# Antibody Fv variants against a DUF4258 domain-containing protein

The target was a DUF4258 domain-containing protein from Alphaproteobacteria.

Target sequence: MIRLSIHAEQRLRERGIPLAWIEVTITEPDRTSPDASDPTLLHAFRAIDAAGGRVLKVVHRVRGGDILVVTAHLDRGASR

Starting Fv, numbered sequentially along each chain: VH: QITLKESGPTLVKPTQTLTLTCTVSGFSLSDYSVHWIRQPPGKALEWLGVIGPNGIQIYNAAFMSRLTITKDNSKNQVVLTMNNMDPVDTATYYCARYPSGYTRFAYWGQGTLVTVSS VL: DIQMTQSPSSLSASVGDRVTITCKASQDVSGLLAWYQQKPGKAPKLLIYDADKLHTGVPDRFSGSGYGTDFTFTISSLQPEDIATYFCQQHYSVPTTFGQGTKLEIK

Here is the predicted structure of the unmutated complex.
Amino acid sequence: MIRLSIHAEQRLRERGIPLAWIEVTITEPDRTSPDASDPTLLHAFRAIDAAGGRVLKVVHRVRGGDILVVTAHLDRGASR
Amino acid sequence: QITLKESGPTLVKPTQTLTLTCTVSGFSLSDYSVHWIRQPPGKALEWLGVIGPNGIQIYNAAFMSRLTITKDNSKNQVVLTMNNMDPVDTATYYCARYPSGYTRFAYWGQGTLVTVSS
Amino acid sequence: DIQMTQSPSSLSASVGDRVTITCKASQDVSGLLAWYQQKPGKAPKLLIYDADKLHTGVPDRFSGSGYGTDFTFTISSLQPEDIATYFCQQHYSVPTTFGQGTKLEIK
Repeated sequence: MIRLSIHAEQRLRERGIPLAWIEVTITEPDRTSPDASDPTLLHAFRAIDAAGGRVLKVVHRVRGGDILVVTAHLDRGASR
Repeated sequence: QITLKESGPTLVKPTQTLTLTCTVSGFSLSDYSVHWIRQPPGKALEWLGVIGPNGIQIYNAAFMSRLTITKDNSKNQVVLTMNNMDPVDTATYYCARYPSGYTRFAYWGQGTLVTVSS
Repeated sequence: DIQMTQSPSSLSASVGDRVTITCKASQDVSGLLAWYQQKPGKAPKLLIYDADKLHTGVPDRFSGSGYGTDFTFTISSLQPEDIATYFCQQHYSVPTTFGQGTKLEIK
């Protein structure tokens, strides 16, 4: 289950980032890395075809079948 | 020649646990997610969940209390386990895969009918 | 969850007819909508993705349009092999959700 706060969900919708892109980025990332500051957080990266090949970064934590999404961003550089 | 195949039809009694196996060919489970989707007779498809190459599972909240998806990459198998079956869970169960880079289902198994009755 | 409502639930048409099926999402799904064909006893077959893009190998008599909440699927000239149930899928939100289907029959 993907969990976001009401504010995080609203901000992601305003940025045009569907939850389905977050799901596929977490499950089928092009690459992953741990967060530099918080070792319980993971960064997942994936190029998104529907976003013109731009790279989505998803900062999240996996816990007991739940996915806690902290933030997500499209990388402007990869879409060019 | 990407294929997915659910193990045969299953009759299950109420309260019992359902176990289904999806055997895949033409791709590696270390590279692609596999989804489970079911279709009750005459009704809409319902997405159950997914297991990714990295072993991360995401479940539909409606089912997550009794649903487990596991896999064995070396056997090319993805396993669905659903506890506490009820007659309303009677459905054809499919495993499916997205095409590379897309979030829609282009590769489906043939499906297996699971009937839940006394 | 985003609910997908199709219209009509069933449809009878003649070979050569133009057939139109609609799908309405309970929330904005942008253009992230797919259409499937399902023949009796078979798994669904992807026809259209991203609302209006034809999946590889699908005949061009099939088309889709729409954005946001209102989507249309069209068969420009119905063929005998098009007897099936057709349904939509939103792939904007998780869980992904499906329409209840439109059963298409030939008169």

All structures and binding effects described here were computed, not measured.

## Round 1. Light Gln27Ser

Light Gln27, in CDR-L1, only grazed target Arg13. Replacing it with serine left computed binding about the same, and the starting design remained the reference. Serine made no lasting contact, suggesting that the original one mattered little.

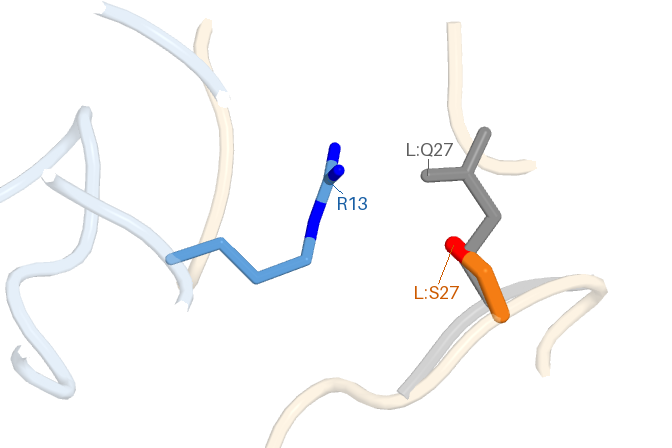
Light Gln27Ser near target Arg13, with the old side chain gray, the new one orange and target residues blue. Dashes in these pictures mark polar contacts in a single prediction; the text follows the consensus of the predictions, so the two can differ.

## Round 2. Heavy Gly52Ser

Heavy Gly52, in CDR-H2, lay just within reach of target Thr27. With serine there, computed binding went down sharply. The variant could not be placed reliably on the target, possibly because this position had no room for a side chain.

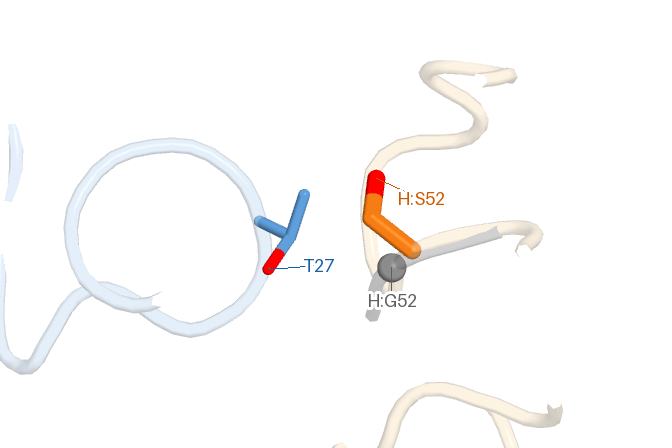
Heavy Gly52Ser beside target Thr27.

## Round 3. Light Val94Ala

Light Val94, in CDR-L3, rested against target Ile2, Leu19 and Glu23. Shortening it to alanine was expected to hurt greatly. No dependable binding arrangement emerged, but alanine was probably too small to cover this largely nonpolar patch.

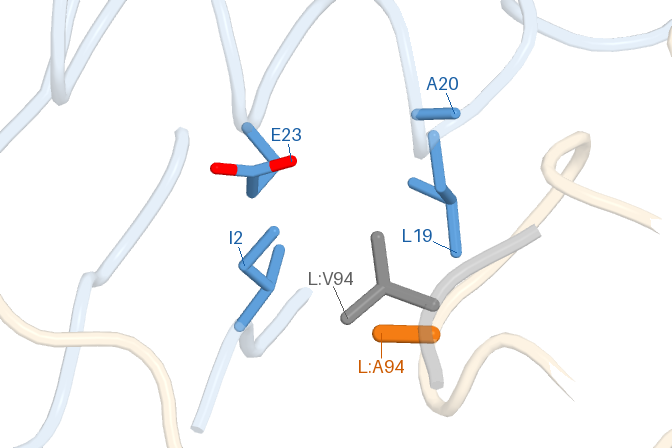
Light Val94Ala, overlaid on the reference pose, with target Ile2, Leu19, Ala20 and Glu23.

## Round 4. Heavy Tyr98Thr

Heavy Tyr98, in CDR-H3, hydrogen-bonded to target Glu23 and leaned on target Val24. Computed binding went down with threonine. The new contacts were uncertain, although such a short side chain presumably could not reach the same partners.

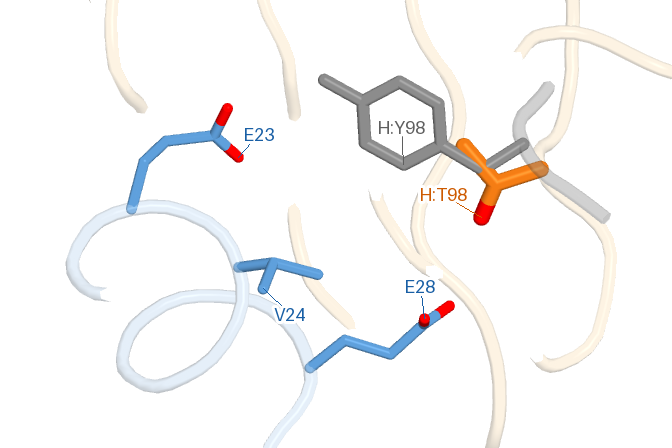
Heavy Tyr98Thr with target Glu23, Val24 and Glu28.

## Round 5. Heavy Tyr102Gly

Heavy Tyr102, in CDR-H3, lay against target Asp49. On mutation to glycine, computed binding went up markedly, and this variant became the reference.

Glycine only skimmed target Val24, Arg46 and Asp49. However, heavy Gly101 gained a backbone-to-backbone hydrogen bond with target Asp49, and heavy Thr103 settled against target Ala20. Removing the bulky ring apparently let the neighbouring residues fit more closely.

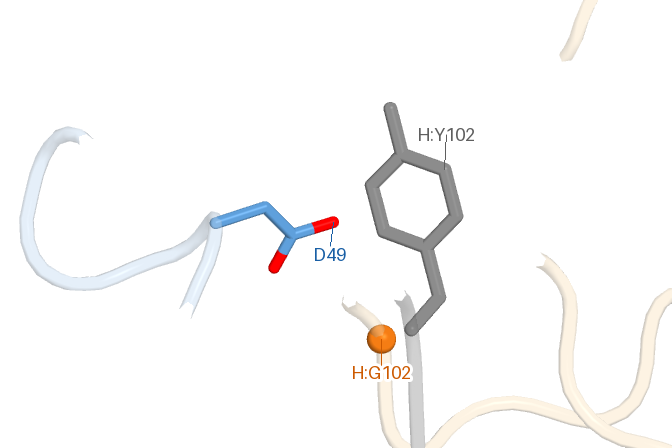
Heavy Tyr102Gly beside target Asp49.

## Round 6. Light His91Tyr

Light His91, in CDR-L3, made marginal contact with target Ala20. Tyrosine was expected neither to help nor to hurt, and was not kept. Its contact was equally faint, while light Val94 replaced heavy Thr103 against target Ala20, perhaps an even exchange.

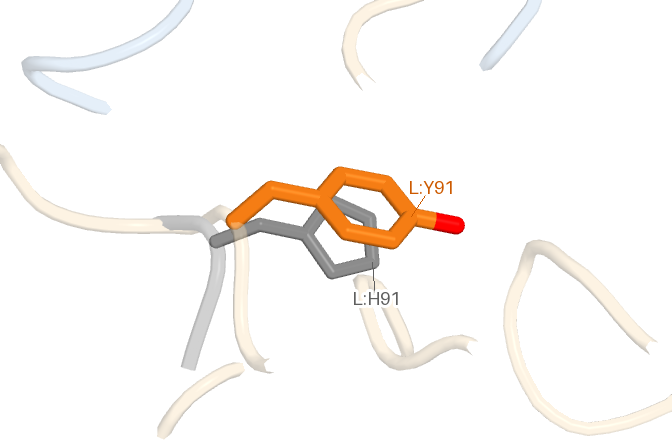
Light His91Tyr, with no target residue close enough to draw.

## Round 7. Heavy Gly101Pro

Proline replaced heavy Gly101, the CDR-H3 residue whose backbone bonded to that of target Asp49. Computed binding went down steeply, and the model gave no trustworthy pose. Proline lacks an amide hydrogen and restricts backbone angles, so it may have forced the loop out of shape.

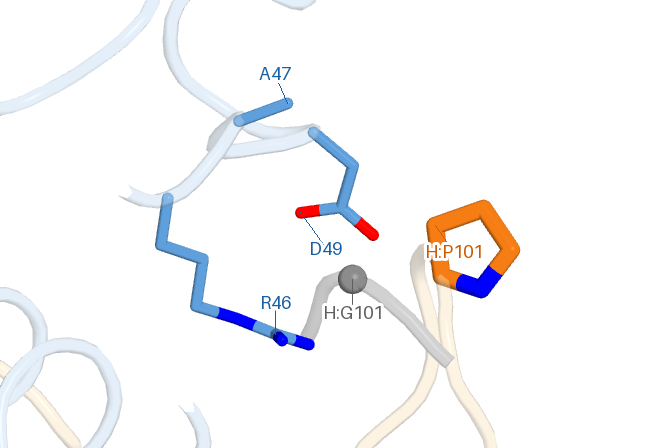
Heavy Gly101Pro, overlaid on the reference pose, with target Arg46, Ala47 and Asp49.

## Round 8. Light Val94Leu

In the reference, light Val94 contacted target Leu19 and Glu23. Lengthening it to leucine was expected to hurt. Leucine touched target Glu23 and hydrogen-bonded to it through its own backbone, but lost target Leu19. Elsewhere, heavy Tyr32 replaced heavy Ser33 in packing against target Glu28. Valine's compact shape seemed to matter beyond hydrophobicity alone.

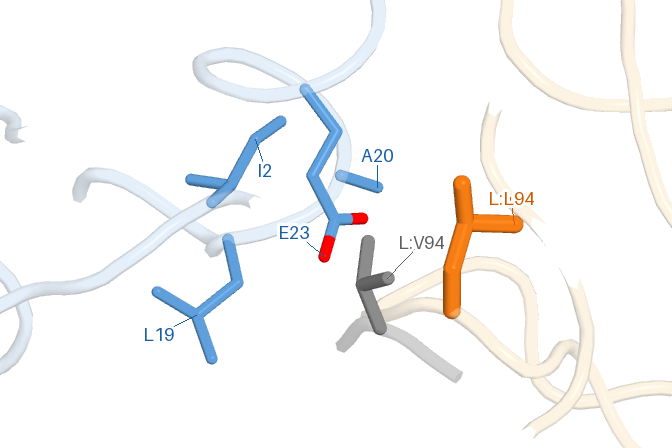
Light Val94Leu with target Ile2, Leu19, Ala20 and Glu23.

## Round 9. Heavy Pro99Ala

Heavy Pro99, in CDR-H3, had no persistent contact with the target. Computed binding went up with alanine, and the mutation joined heavy Tyr102Gly in the reference.

Alanine made no steady contact either, although heavy Tyr32 now met target Glu28. Releasing proline's constraint may have eased the loop's fit, but the contacts alone did not establish a cause.

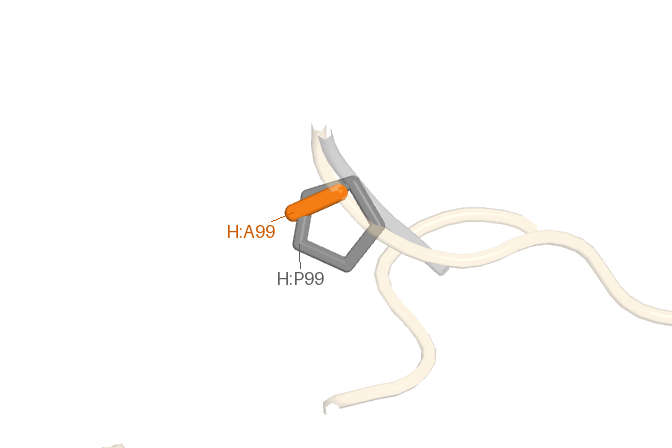
Heavy Pro99Ala, with no target residue near enough to show.

## Round 10. Light Asp50His

Light Asp50, in CDR-L2, sat near the similarly negative target Asp49. Histidine left computed binding essentially unchanged, so the reference stood. It removed the like-charge pairing and contacted target Asp49 and Ala50; why this brought no benefit was unclear.

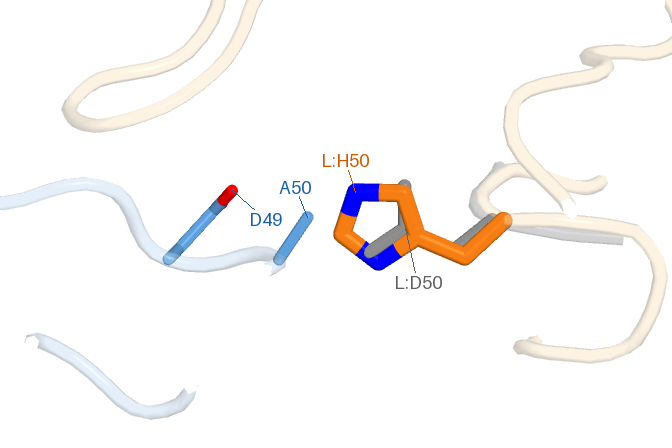
Light Asp50His with target Asp49 and Ala50.

## Round 11. Heavy Tyr32Asn

Heavy Tyr32, in CDR-H1, rested on target Glu28. With asparagine, computed binding held roughly steady, and the mutation was set aside. Asparagine barely reached the glutamate, and a hydrogen bond from heavy Ser33 to target Thr27 disappeared. Both interactions appeared dispensable.

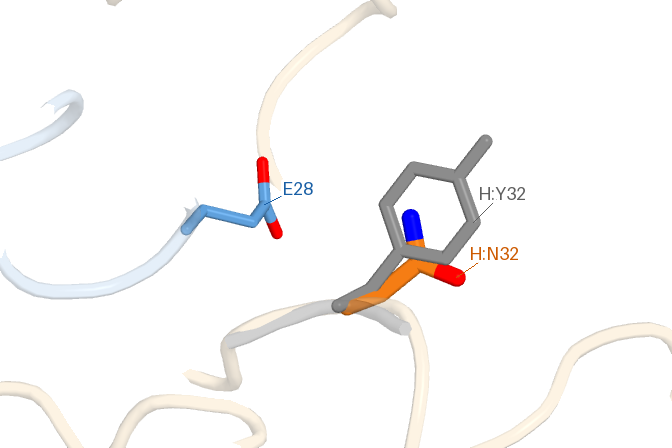
Heavy Tyr32Asn beside target Glu28.

## Round 12. Heavy Gly101Asp

Heavy Gly101, still bonded to the backbone of target Asp49, was changed to aspartate. Computed binding hardly moved, and glycine stayed in the reference.

Aspartate lay against target Asp49 despite their like charges. The backbone bond was lost, as was a salt bridge from heavy Arg104 to that residue. In possible compensation, the backbone of heavy Ser100 bonded to target Arg46, and light Asp50 was no longer close to target Asp49.

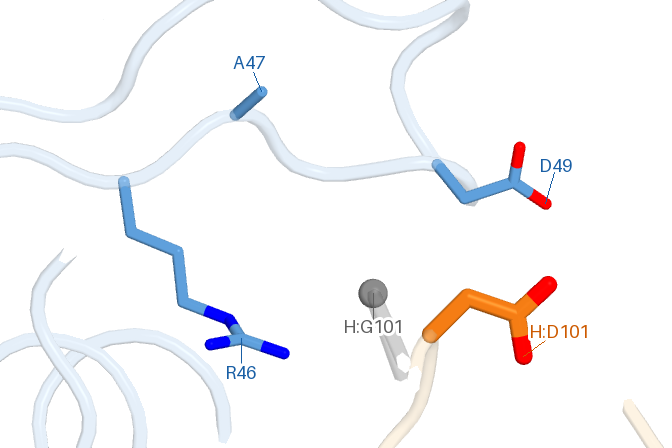
Heavy Gly101Asp with target Arg46, Ala47 and Asp49.

## Round 13. Light Val94Tyr

Tyrosine took the place of light Val94, which touched target Leu19 and Glu23. This was expected to hurt severely. Like leucine, tyrosine contacted target Glu23 and bonded to it through its own backbone, but lost target Leu19. Heavy Ile56 and Ile58 also parted from target Ile26 and Ile67, respectively, suggesting that the large ring disturbed the wider hydrophobic fit.

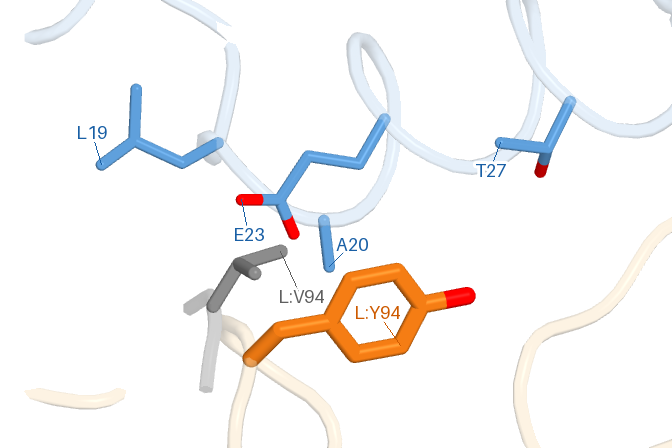
Light Val94Tyr with target Leu19, Ala20, Glu23 and Thr27.

## Round 14. Heavy Gly101Trp

Heavy Gly101, the backbone partner of target Asp49, was mutated to tryptophan. Computed binding went down substantially. Tryptophan pressed against that aspartate, but the backbone bond and the heavy Arg104 salt bridge vanished, along with the packing of heavy Tyr98 against target Glu23. Because heavy Gly101Asp had tolerated losing the bond and the bridge, bulk was the likelier cause.

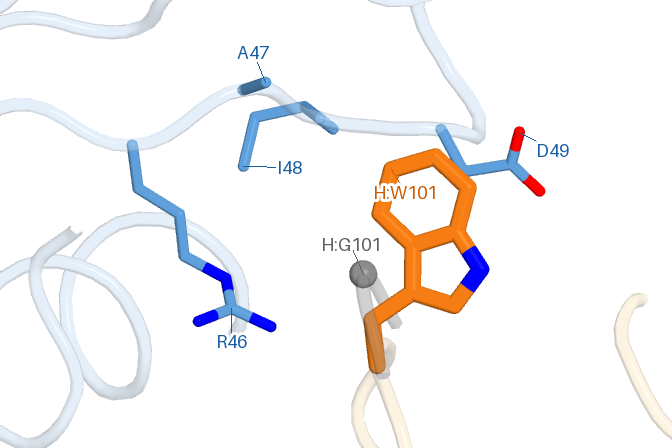
Heavy Gly101Trp with target Arg46, Ala47, Ile48 and Asp49.

## Round 15. Heavy Tyr32Phe

This mutation removed the hydroxyl from heavy Tyr32, which lay against target Glu28. It was expected to make little difference and was not adopted. Phenylalanine preserved the contact, implying that the hydroxyl was unnecessary. Heavy Asn54 lost its hydrogen bond to the backbone of target Ile26 without evident cost.

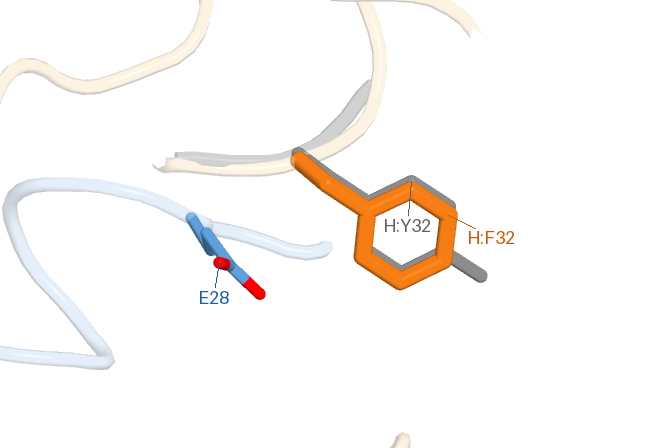
Heavy Tyr32Phe beside target Glu28.

## Round 16. Heavy Gly102Tyr

Heavy Gly102, in faint contact with target Val24, Arg46 and Asp49, was returned to tyrosine. Computed binding went down. The ring again met target Asp49, which lost its backbone bond with heavy Gly101 and its salt bridge with heavy Arg104. As round 5 had suggested, the ring probably obstructed the rest of the loop.

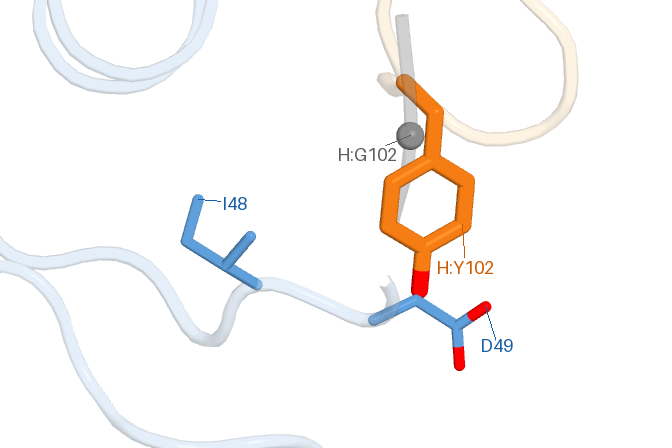
Heavy Gly102Tyr with target Ile48 and Asp49.

## Round 17. Heavy Pro53Lys

Heavy Pro53, in CDR-H2, sat against target Glu28. Lysine was expected to help, and was carried into the reference.

It contacted target Glu28 and Pro29, formed a backbone-to-backbone hydrogen bond with target Thr27, and bonded to the backbone of target Pro29. Heavy Val50 also reached target Thr27. These gains apparently outweighed the loss of the bonds from heavy Ser33, Asn54 and Arg104 to target Thr27, Ile26 and Asp49, respectively. Unlike proline, lysine has a backbone amide hydrogen to donate, and its positive charge may have suited the nearby glutamate, although no salt bridge was modelled.

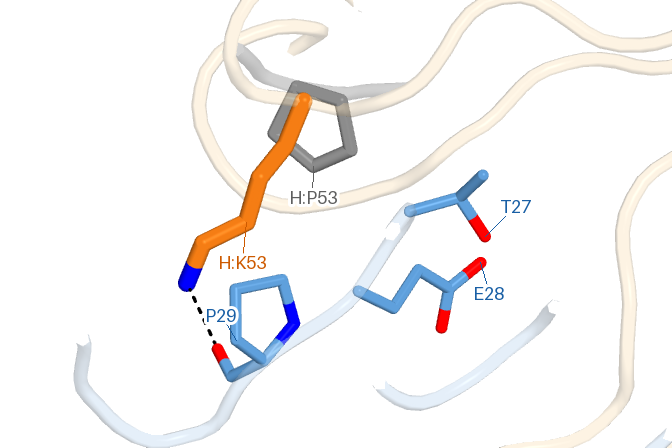
Heavy Pro53Lys with target Thr27, Glu28 and Pro29.

## The resulting design and the target's preferences

The best design combined heavy Pro53Lys, Pro99Ala and Tyr102Gly with the original light chain. Its computed binding was far above that of the starting design.

Final sequence: VH: QITLKESGPTLVKPTQTLTLTCTVSGFSLSDYSVHWIRQPPGKALEWLGVIGKNGIQIYNAAFMSRLTITKDNSKNQVVLTMNNMDPVDTATYYCARYASGGTRFAYWGQGTLVTVSS VL: DIQMTQSPSSLSASVGDRVTITCKASQDVSGLLAWYQQKPGKAPKLLIYDADKLHTGVPDRFSGSGYGTDFTFTISSLQPEDIATYFCQQHYSVPTTFGQGTKLEIK

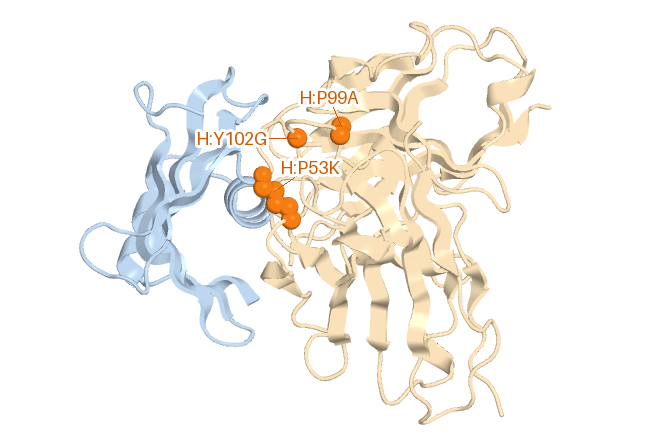
The final complex, with the target pale blue, the binder pale orange and the side chains that differ from the start as orange spheres.

In the modelled interface, heavy Ile56 and Ile58 covered a hydrophobic surface including target Ile2, Ile26, Val62 and Ile67, and heavy Ser33 hydrogen-bonded to target Glu28. Light Leu32 and Tyr92 engaged the target from Pro18 to Trp21. These binder positions were not varied, so their importance was inferred from contacts alone.

Among the residues tested, the predictions favored a compact valine at light 94 and a long, hydrogen-bonding tyrosine at heavy 98, both against the target helix bearing Glu23. Near target Thr27, they favored glycine at heavy 52 and lysine at heavy 53. In CDR-H3, they preferred alanine to proline at heavy 99 and glycine to tyrosine at heavy 102, and accepted glycine or aspartate at heavy 101. Heavy 32 and light 27, 50 and 91 tolerated the mutations tried.

The changes to avoid, by the same predictions, were shrinking or enlarging light Val94, shortening heavy Tyr98, adding a side chain at heavy 52, and placing proline at heavy 101 or a large aromatic ring at heavy 101 or 102.